The binder covers a largely helical surface of its target, a tail assembly chaperone. The site runs from a hydrophobic patch edged by charged side chains, along an exposed helix, to the loop at that helix's end. The binder is an 84-residue miniprotein.

Target sequence: MVGMDAFFTRNKANEGIKVPLRTPEGEETEHYLVIRSQWSDDFQKAKAEAYRADLAAIAGKGEASAEDRTVILTAALVADWSFDEDCTPENVQKLLREAPQLRDMIDRYASNDARFFTKPSSDSTTGRKGK

Starting binder: MSEELKELAKFLRDAYREKFFGKSRLYRPSEEEEDIQFELYLEAVESPETPKQIENMKKYLRSVGFTDERIALVVRVRDLLKAQ

A model of the two together, with the target as the first chain:
């Protein structure tokens, strides 16, 4: 019998998915980001705060910039990573300021619901191509 | 609301979508949410009271990519809203 928890998405959205990183030259690395869904709690909170900051800036009563907004919002999608530095908002934002191409990559993964909410096969290695 | 103000508000709504959301789908609200958010946006546009606040608004709009022409339209919308 399917209960209401069959429709729950919050935990999967917050847990995120592991995405391997490549250098700008395309070389594979051992590094990865854990990317949350756009429906994650942290991202939804960051989105609401960014909107409030934009309204205050339009009203002439605050300071906001388009780059800071993008960096802050995109950083809220990073739950964890493989780097030695702690995965803090400050460190993630530093990475995203210096590696703007990662902003686009994170946006693309986080907006793709199927990556988070599709049940994996019972045979979890079937995602690999052949032997 | 006057016909001129309705026309300008629609134009500004489109410009706001372009500059705030760009190519990202992550920040785009639903249509219903967008109607509510746009009403708050117009309230914010009306809010500057001092020359410094108006200059801060213009500076912010420039930073998100509005042209001087579009910034002038925002200021005109503010003036029309204040005249009501």
């Amino acid at each position: 019998m399917v209960g209401m928890d069959a429709f729950f998405t919050r935990n999967k959205a917050n847990e995120g998915i592991k995405v391997p990183l490549r250098t700008p030259e395309g070389e594979e690395t051992e590094h990865y980001l854990v990317i949350r869904s756009q429906w994650s709690d942290d991202f939804q909170k960051a989105k609401a705060e960014a909107y409030r900051a934009d309204l205050a800036a339009i009203a002439g009563k605050g300071e906001a910039s388009a780059e800071d907004r993008t960096v802050i919002l995109t950083a809220a999608l990073v739950a964890d990573w493989s780097f030695d530095e702690d995965c803090t908002p400050e460190n993630v934002q530093k990475l995203l300021r210096e590696a703007p191409q990662l902003r686009d990559m994170i946006d693309r993964y986080a907006s793709n619901d199927a990556r988070f909410f599709t049940k994996p096969s019972s045979d979890s290695t079937t995602g690999r191509k052949g032997k | 609301m006057s016909e001129e103000l309705k026309e300008l508000a629609k134009f500004l709504r489109d410009a706001y979508r372009e500059k705030f959301f760009g190519k990202s789908r992550l920040y785009r609200p639903s249509e219903e949410e967008e109607d509510i958010q746009f009403e708050l946006y117009l309230e914010a546009v009306e809010s500057p009271e001092t020359p410094k606040q108006i200059e801060n608004m213009k500076k912010y709009l420039r930073s998100v990519g509005f042209t001087d022409e579009r910034i002038a339209l925002v200021v005109r919308v503010r003036d029309l809203l204040k005249a009501q």

All structures and binding outcomes here are computed predictions, not measurements. Each trial edits the working design, the best binder so far. Residues belong to the binder unless identified as the target's.

## Trial 1: positions 48, 53 and 57

We change Pro48 to Ser, Gln53 to Glu and Met57 to Gly. The original residues, in and just before the third helix, rest on target Ala59, Gly60 and Ile58, respectively. The predicted binding outlook is positive, and all three edits are kept.

Ser48 still meets target Ala59, Glu53 now reaches target Lys61, and Gly57 makes little contact. Complementary charge and reduced crowding may both help.

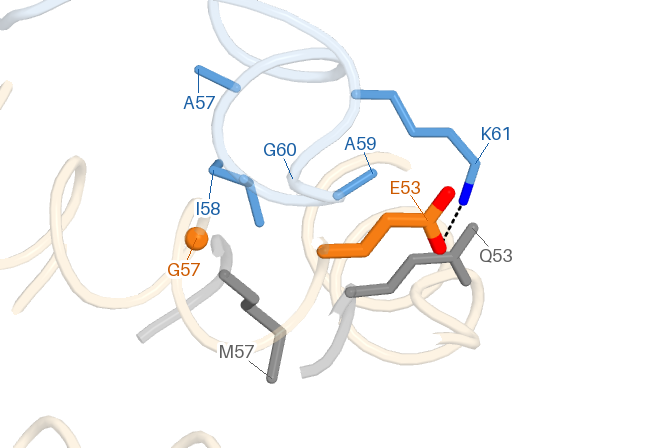
Gln53 to Glu and Met57 to Gly, with old side chains gray, new ones orange and target Ala57 through Lys61 blue. The close-ups each come from a single predicted structure, whose polar contacts are dashed; the discussion ignores those that don't recur across predictions.

## Trial 2: positions 60, 63 and 64

Farther along that helix, we change Tyr60 to Trp, Ser63 to Leu and Val64 to Met. Tyr60 hydrogen-bonds to target Asp54, while the others graze target Ala66. Following these edits, predicted binding is greatly reduced.

Trp60 retains most of the packing but loses the hydrogen bond, a plausible cost. Leu63 and Met64 find no lasting partner.

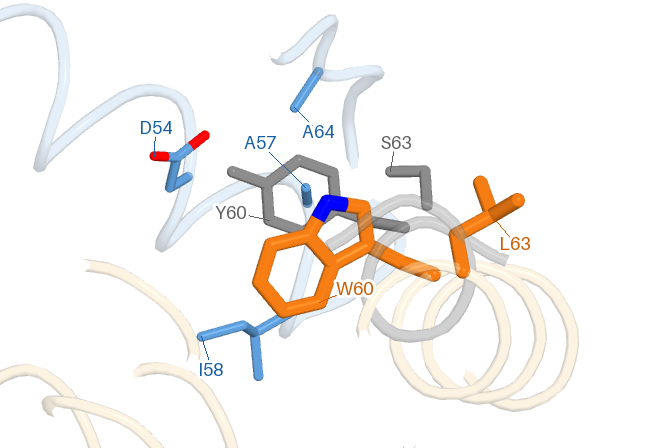
Tyr60 to Trp and Ser63 to Leu near target Asp54 and Ala64, with the old binder overlaid on the new pose.

## Trial 3: positions 26, 60 and 63

Next come Leu26 to Phe, Tyr60 to Gln and Ser63 to Asp. Loop residue Leu26 sits against target Phe43 and Ala110, Tyr60 bonds to target Asp54, and Ser63 is peripheral. For this variant, modelled binding strength shrinks sharply.

No reliable bound arrangement emerges. Crowding at position 26 or losing the tyrosine could be responsible.

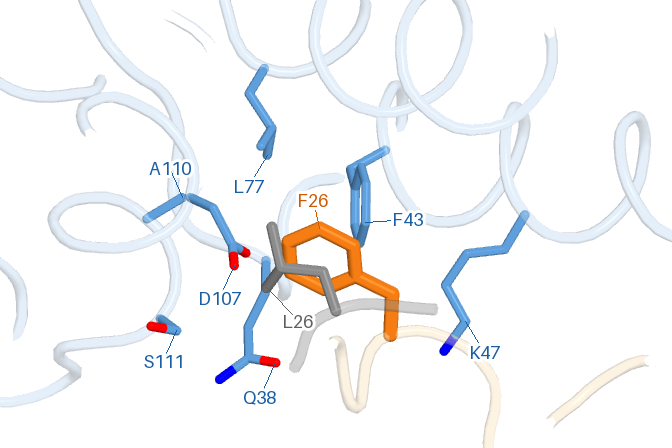
Leu26 to Phe among target Phe43, Leu77 and Ala110.

## Trial 4: positions 37, 53 and 63

We try Gln37 to Asn, Glu53 to Asp and Ser63 to Asp. Gln37, in the second helix, contacts target Tyr51, Glu53 lies against target Gly60 and Lys61, and Ser63 skims target Ala66. These edits are predicted to weaken binding.

Asn37 bonds to target Tyr51 through its backbone, Asp53 forms a salt bridge with target Lys61, and Asp63 bonds to target Ala66. The packing lost by shortening residue 53 may outweigh these gains.

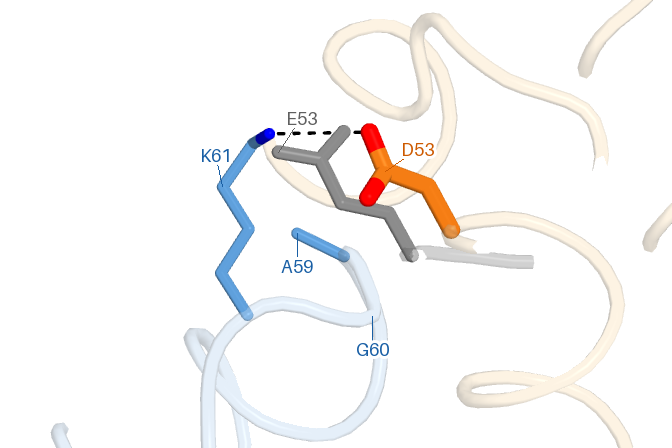
Glu53 to Asp beside target Gly60 and Lys61.

## Trial 5: positions 47 and 63

The edits are Ser47 to Glu and Ser63 to Asp. The backbone of Ser47, ending the second helix, bonds to target Lys61, while Ser63 brushes target Ser65 and Ala66. Next to the working design, this variant is predicted to bind better, so both edits stay.

Glu47 makes only faint contact, but Asp63 hydrogen-bonds to the backbone of target Ala66. A carboxylate suits an exposed backbone amide, although Glu47's charge may also contribute.

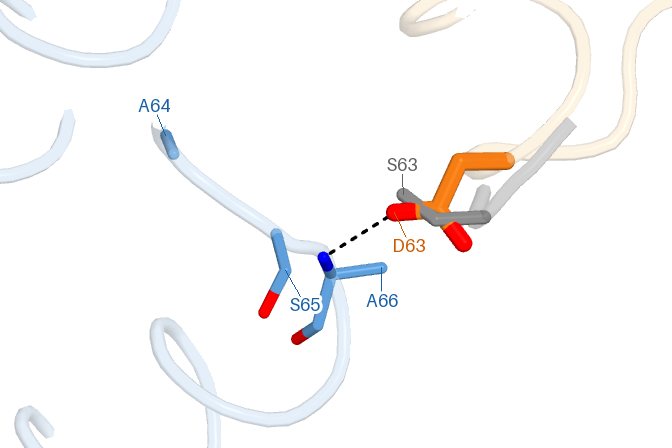
Ser63 to Asp beside target Ala64, Ser65 and Ala66.

## Trial 6: positions 11, 37 and 41

We change Phe11 to Ile, Gln37 to Leu and Tyr41 to Phe. Phe11 is off the interface, Gln37 meets target Tyr51, and Tyr41 covers target Leu55 and Ile58. The computed outlook is favorable, and all three carry forward.

Ile11 remains uninvolved, Leu37 rests on target Tyr51, and Phe41 on target Ile58. Removing polar groups probably suits this greasy helix face.

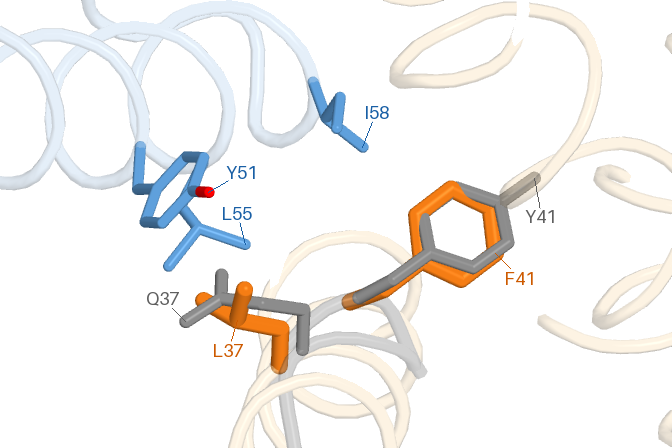
Tyr41 to Phe and Gln37 to Leu with target Tyr51, Leu55 and Ile58.

## Trial 7: positions 28, 53 and 63

Now we test Arg28 to Val, Glu53 to Asp and Asp63 to Phe. Arg28's backbone bonds to target Lys47, Glu53 pairs with target Lys61, and Asp63 bonds to target Ala66. After these edits, modelled binding is reduced.

Asp53 keeps the salt bridge but leaves target Gly60, and Val28 and Phe63 lack the earlier hydrogen bonds. Any of these losses could matter.

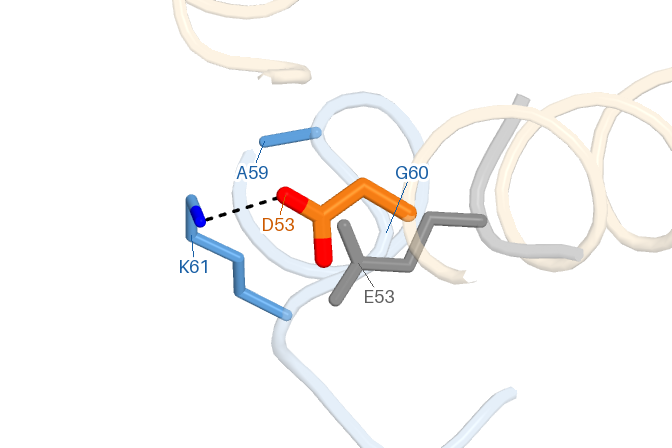
Glu53 to Asp near target Ala59, Gly60 and Lys61.

## Trial 8: position 53

Glu53 to Thr alone replaces the side chain that lies along target Gly60 and bridges to target Lys61. For this variant, expected binding strength falls steeply.

The binder can no longer be placed with confidence. Short, neutral threonine presumably lacks both the reach and the charge to engage the lysine.

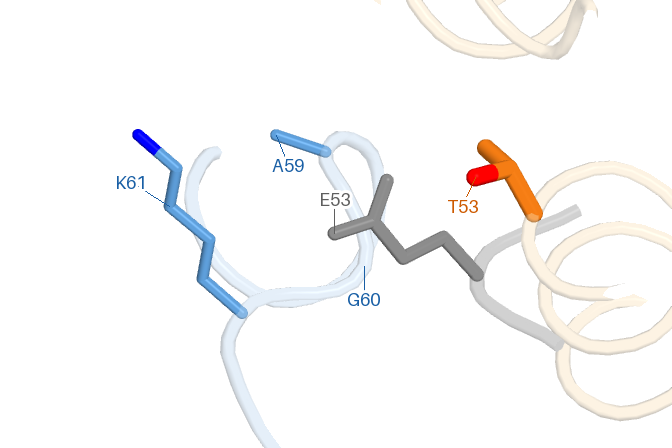
Glu53 to Thr beside target Gly60 and Lys61.

## Trial 9: positions 53 and 60

Glu53 to His and Tyr60 to Leu alter the partners of target Lys61 and Asp54, respectively. The pair greatly weakens predicted binding.

The modelled arrangement is too uncertain to read contacts from. Histidine offers no negative charge and leucine no hydroxyl, so two polar anchors are probably lost together.

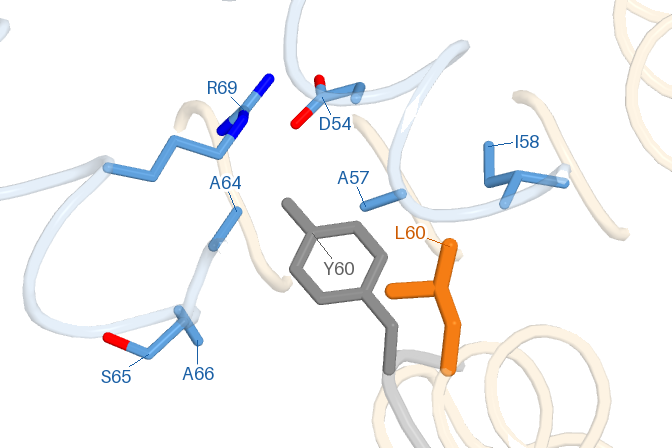
Tyr60 to Leu near target Asp54, Ala57 and Ile58, with the variant overlaid on the earlier pose.

## Trial 10: positions 29, 56 and 63

We change Pro29 to Trp, Asn56 to Phe and Asp63 to Gln. Pro29 grazes target Tyr51, Asn56 rests on target Gly60, and Asp63 bonds to target Ala66. Compared with the working design, the variant is expected to bind far worse.

Trp29 reaches target Lys47, but Phe56 and Gln63 make only glancing contact. A looser hold on the target's loop may explain the drop.

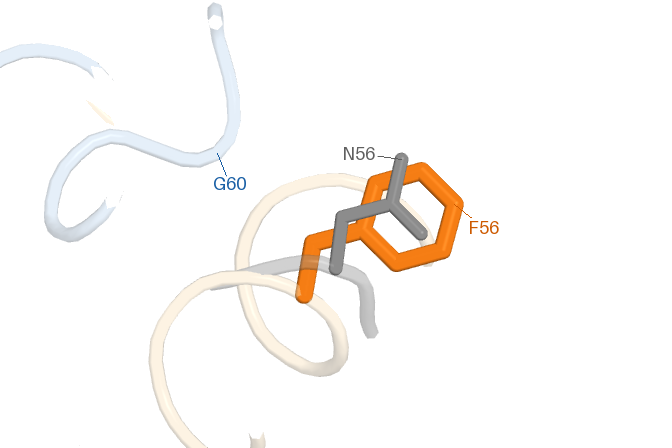
Asn56 to Phe beside target Gly60.

## Trial 11: positions 29 and 63

Pro29 to Glu replaces a light contact with target Tyr51, and Asp63 to Ser replaces the partner of target Ala66. The modelled binding outlook is negative.

Glu29 gains a salt bridge to target Lys47 and a hydrogen bond to target Tyr51, while Ser63 lacks the aspartate's bond. That bond, or proline's stiffening of the binder loop, may be worth more than the new contacts.

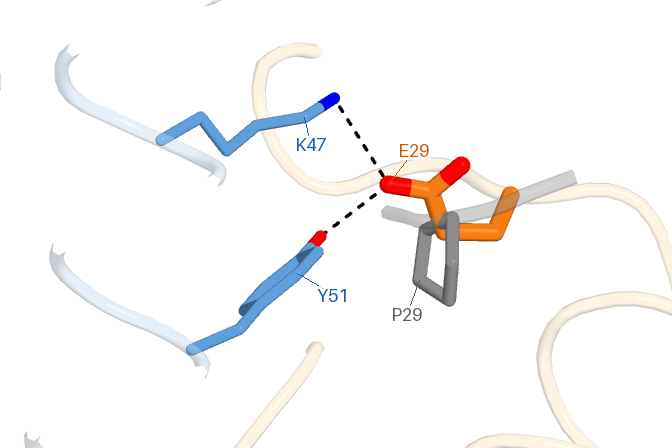
Pro29 to Glu with target Lys47 and Tyr51.

## Trial 12: position 57

Gly57 to Ile adds a side chain where the binder only skims target Ala57, Ile58 and Gly60. Following this edit, computed binding is much reduced.

Ile57 contacts target Ile58 and Ala59, but binder Glu47 and Ser48 both lose that alanine. The bulk seems to prevent a close approach, consistent with the earlier gain when methionine was removed.

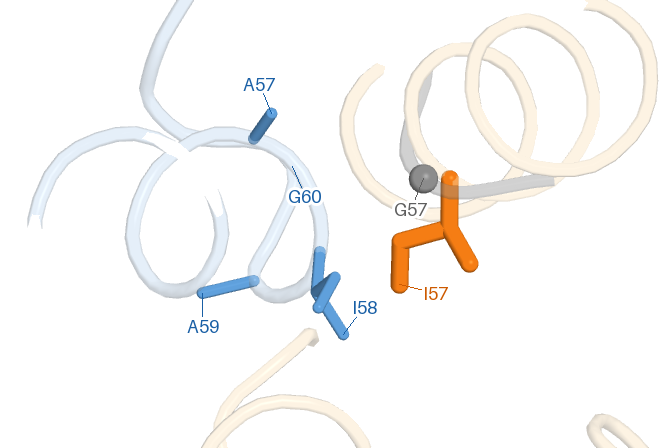
Gly57 to Ile facing target Ala57 through Gly60.

## Trial 13: position 53

Glu53 to Ser puts a small polar residue where glutamate meets target Gly60 and Lys61. For this variant, predicted binding strength drops sharply.

Again no dependable pose emerges. Because serine is unbranched, the problem it shares with threonine is probably lost charge and length.

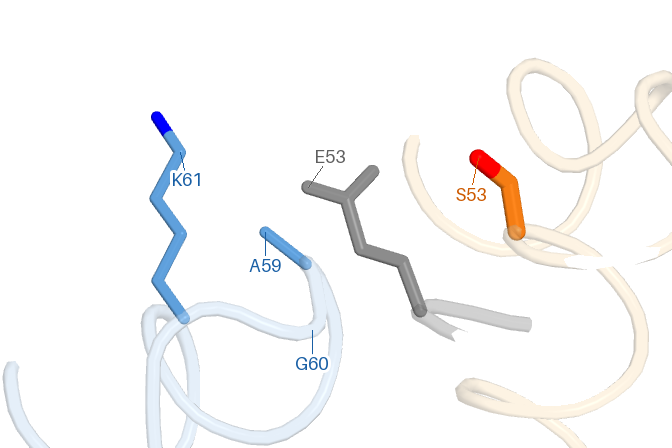
Glu53 to Ser beside target Gly60 and Lys61.

## Trial 14: position 26

Leu26 to Ile reshapes the loop side chain touching target Gln38, Phe43, Asp107, Ala110 and Ser111. This edit improves predicted binding and is kept.

Ile26 nestles against target Phe43, Leu77 and Asp107. The backbones of Ile26 and Arg25 gain hydrogen bonds to that aspartate, and Arg25 adds a salt bridge to it. Isoleucine's branching close to the backbone may seat the loop better.

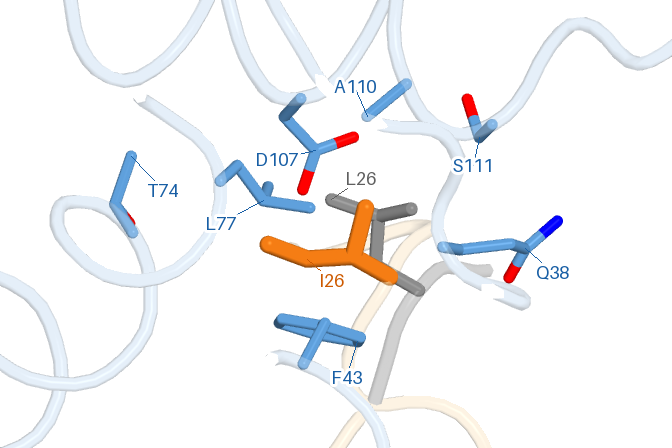
Leu26 to Ile among target Phe43, Leu77 and Asp107.

## Trial 15: positions 25, 41 and 56

We try Arg25 to Glu, Phe41 to Tyr and Asn56 to Tyr. Arg25 bridges target Asp104 and Asp107, Phe41 touches target Ile58, and Asn56 meets target Gly60. Next to the working design, this variant is predicted to bind worse.

Tyr41 adds contact with target Leu55, and Tyr56 bonds to the backbone of target Gly62 and Ala64. Glu25, however, loses both salt bridges, and placing an acid near two others likely outweighs those additions.

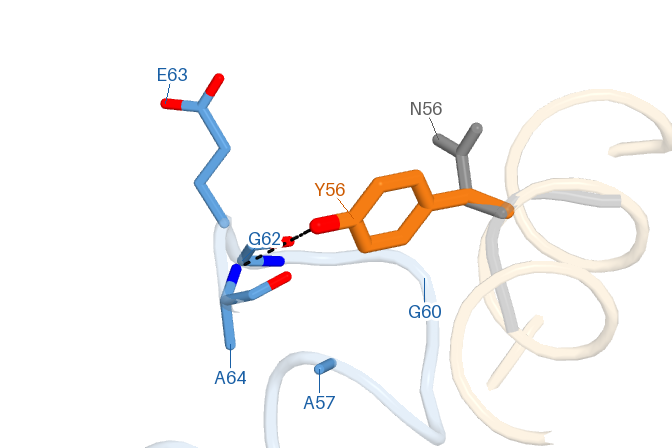
Asn56 to Tyr near target Gly60, Gly62 and Ala64.

## Trial 16: positions 37 and 63

Leu37 to Ala and Asp63 to Ser trim the side chains contacting target Tyr51 and Ala66, respectively. The predicted outlook is strongly negative.

Ala37 still touches the tyrosine, but Ser63 makes no hydrogen bond. Elsewhere, Phe21 leaves target Tyr51 and Ile26 leaves target Leu77, suggesting that the smaller residues let the interface shift.

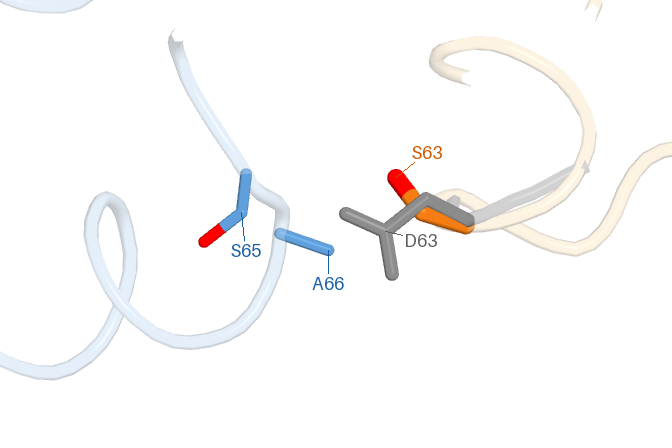
Asp63 to Ser beside target Ser65 and Ala66.

## Trial 17: positions 20, 29 and 40

We change Phe20 to Tyr, Pro29 to Glu and Leu40 to Glu. Phe20, in the first helix, covers target Asp54 and Ile58, Pro29 brushes target Tyr51, and Leu40 rests on target Leu55. With these edits, expected binding is greatly reduced.

Tyr20, Glu29 and Glu40 gain polar contacts with target Asp54, Lys47 and Tyr51, respectively. Positions 20 and 40 give up their hydrophobic partners, which is probably a poor exchange.

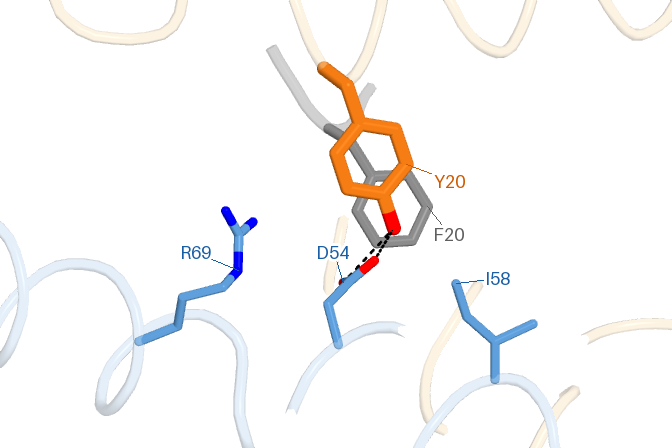
Phe20 to Tyr with target Asp54, Ile58 and Arg69.

## Trial 18: positions 25, 60 and 63

The edits are Arg25 to Tyr, Tyr60 to Asn and Asp63 to Met. Arg25 pairs with target Asp104 and Asp107, Tyr60 with target Asp54, and Asp63 with target Ala66. For this variant, computed binding strength shrinks greatly.

Those side-chain bonds all disappear. Asn60 instead bonds to the backbone of target Ala57, Gly62 and Ala64, which apparently cannot compensate.

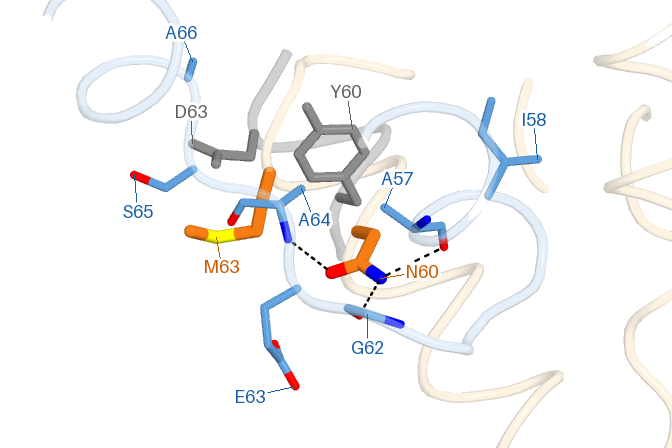
Tyr60 to Asn and Asp63 to Met near target Ala57, Gly62, Ala64 and Ala66.

## What the predictions favor

The best design comes from trial 14 and is predicted to bind far better than the start, with a confidently modelled interface. Its new residues are Ile11, Ile26, Leu37, Phe41, Glu47, Ser48, Glu53, Gly57 and Asp63.

Final binder: MSEELKELAKILRDAYREKFFGKSRIYRPSEEEEDILFELFLEAVEESETPKEIENGKKYLRDVGFTDERIALVVRVRDLLKAQ

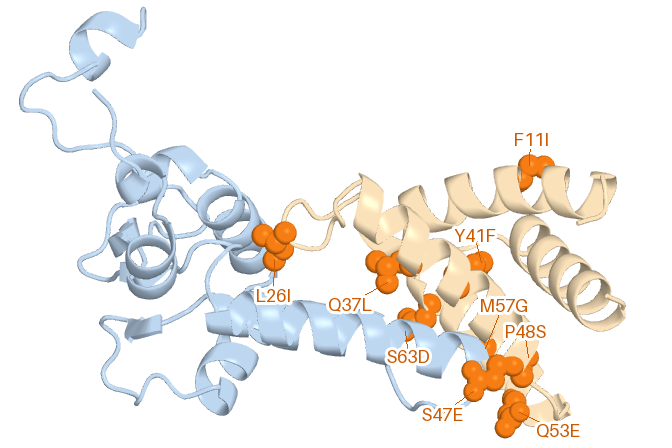
The final complex, with the target pale blue, the binder pale orange and side chains that differ from the start as orange spheres.

At the hydrophobic patch, the predictions favor isoleucine at binder position 26 against target Phe43 and Leu77, with positively charged Arg25 facing target Asp104 and Asp107. Along the target's Tyr51, Leu55 and Ile58, they favor a nonpolar or aromatic cover, supplied by binder Phe20, Phe21, Tyr27, Leu37, Leu40 and Phe41. Around the target's loop, they favor a long acid at 53 for target Lys61, minimal bulk at 57, tyrosine at 60 for target Asp54, and aspartate at 63 for the backbone of target Ala66.

Single edits support the choices at 26, 53 and 57, while the rest are inferred from combined edits or contacts. The predictions disfavor shortening or neutralizing Glu53, filling the space at Gly57, and trading hydrophobic packing or established polar anchors for extra hydrogen bonds elsewhere.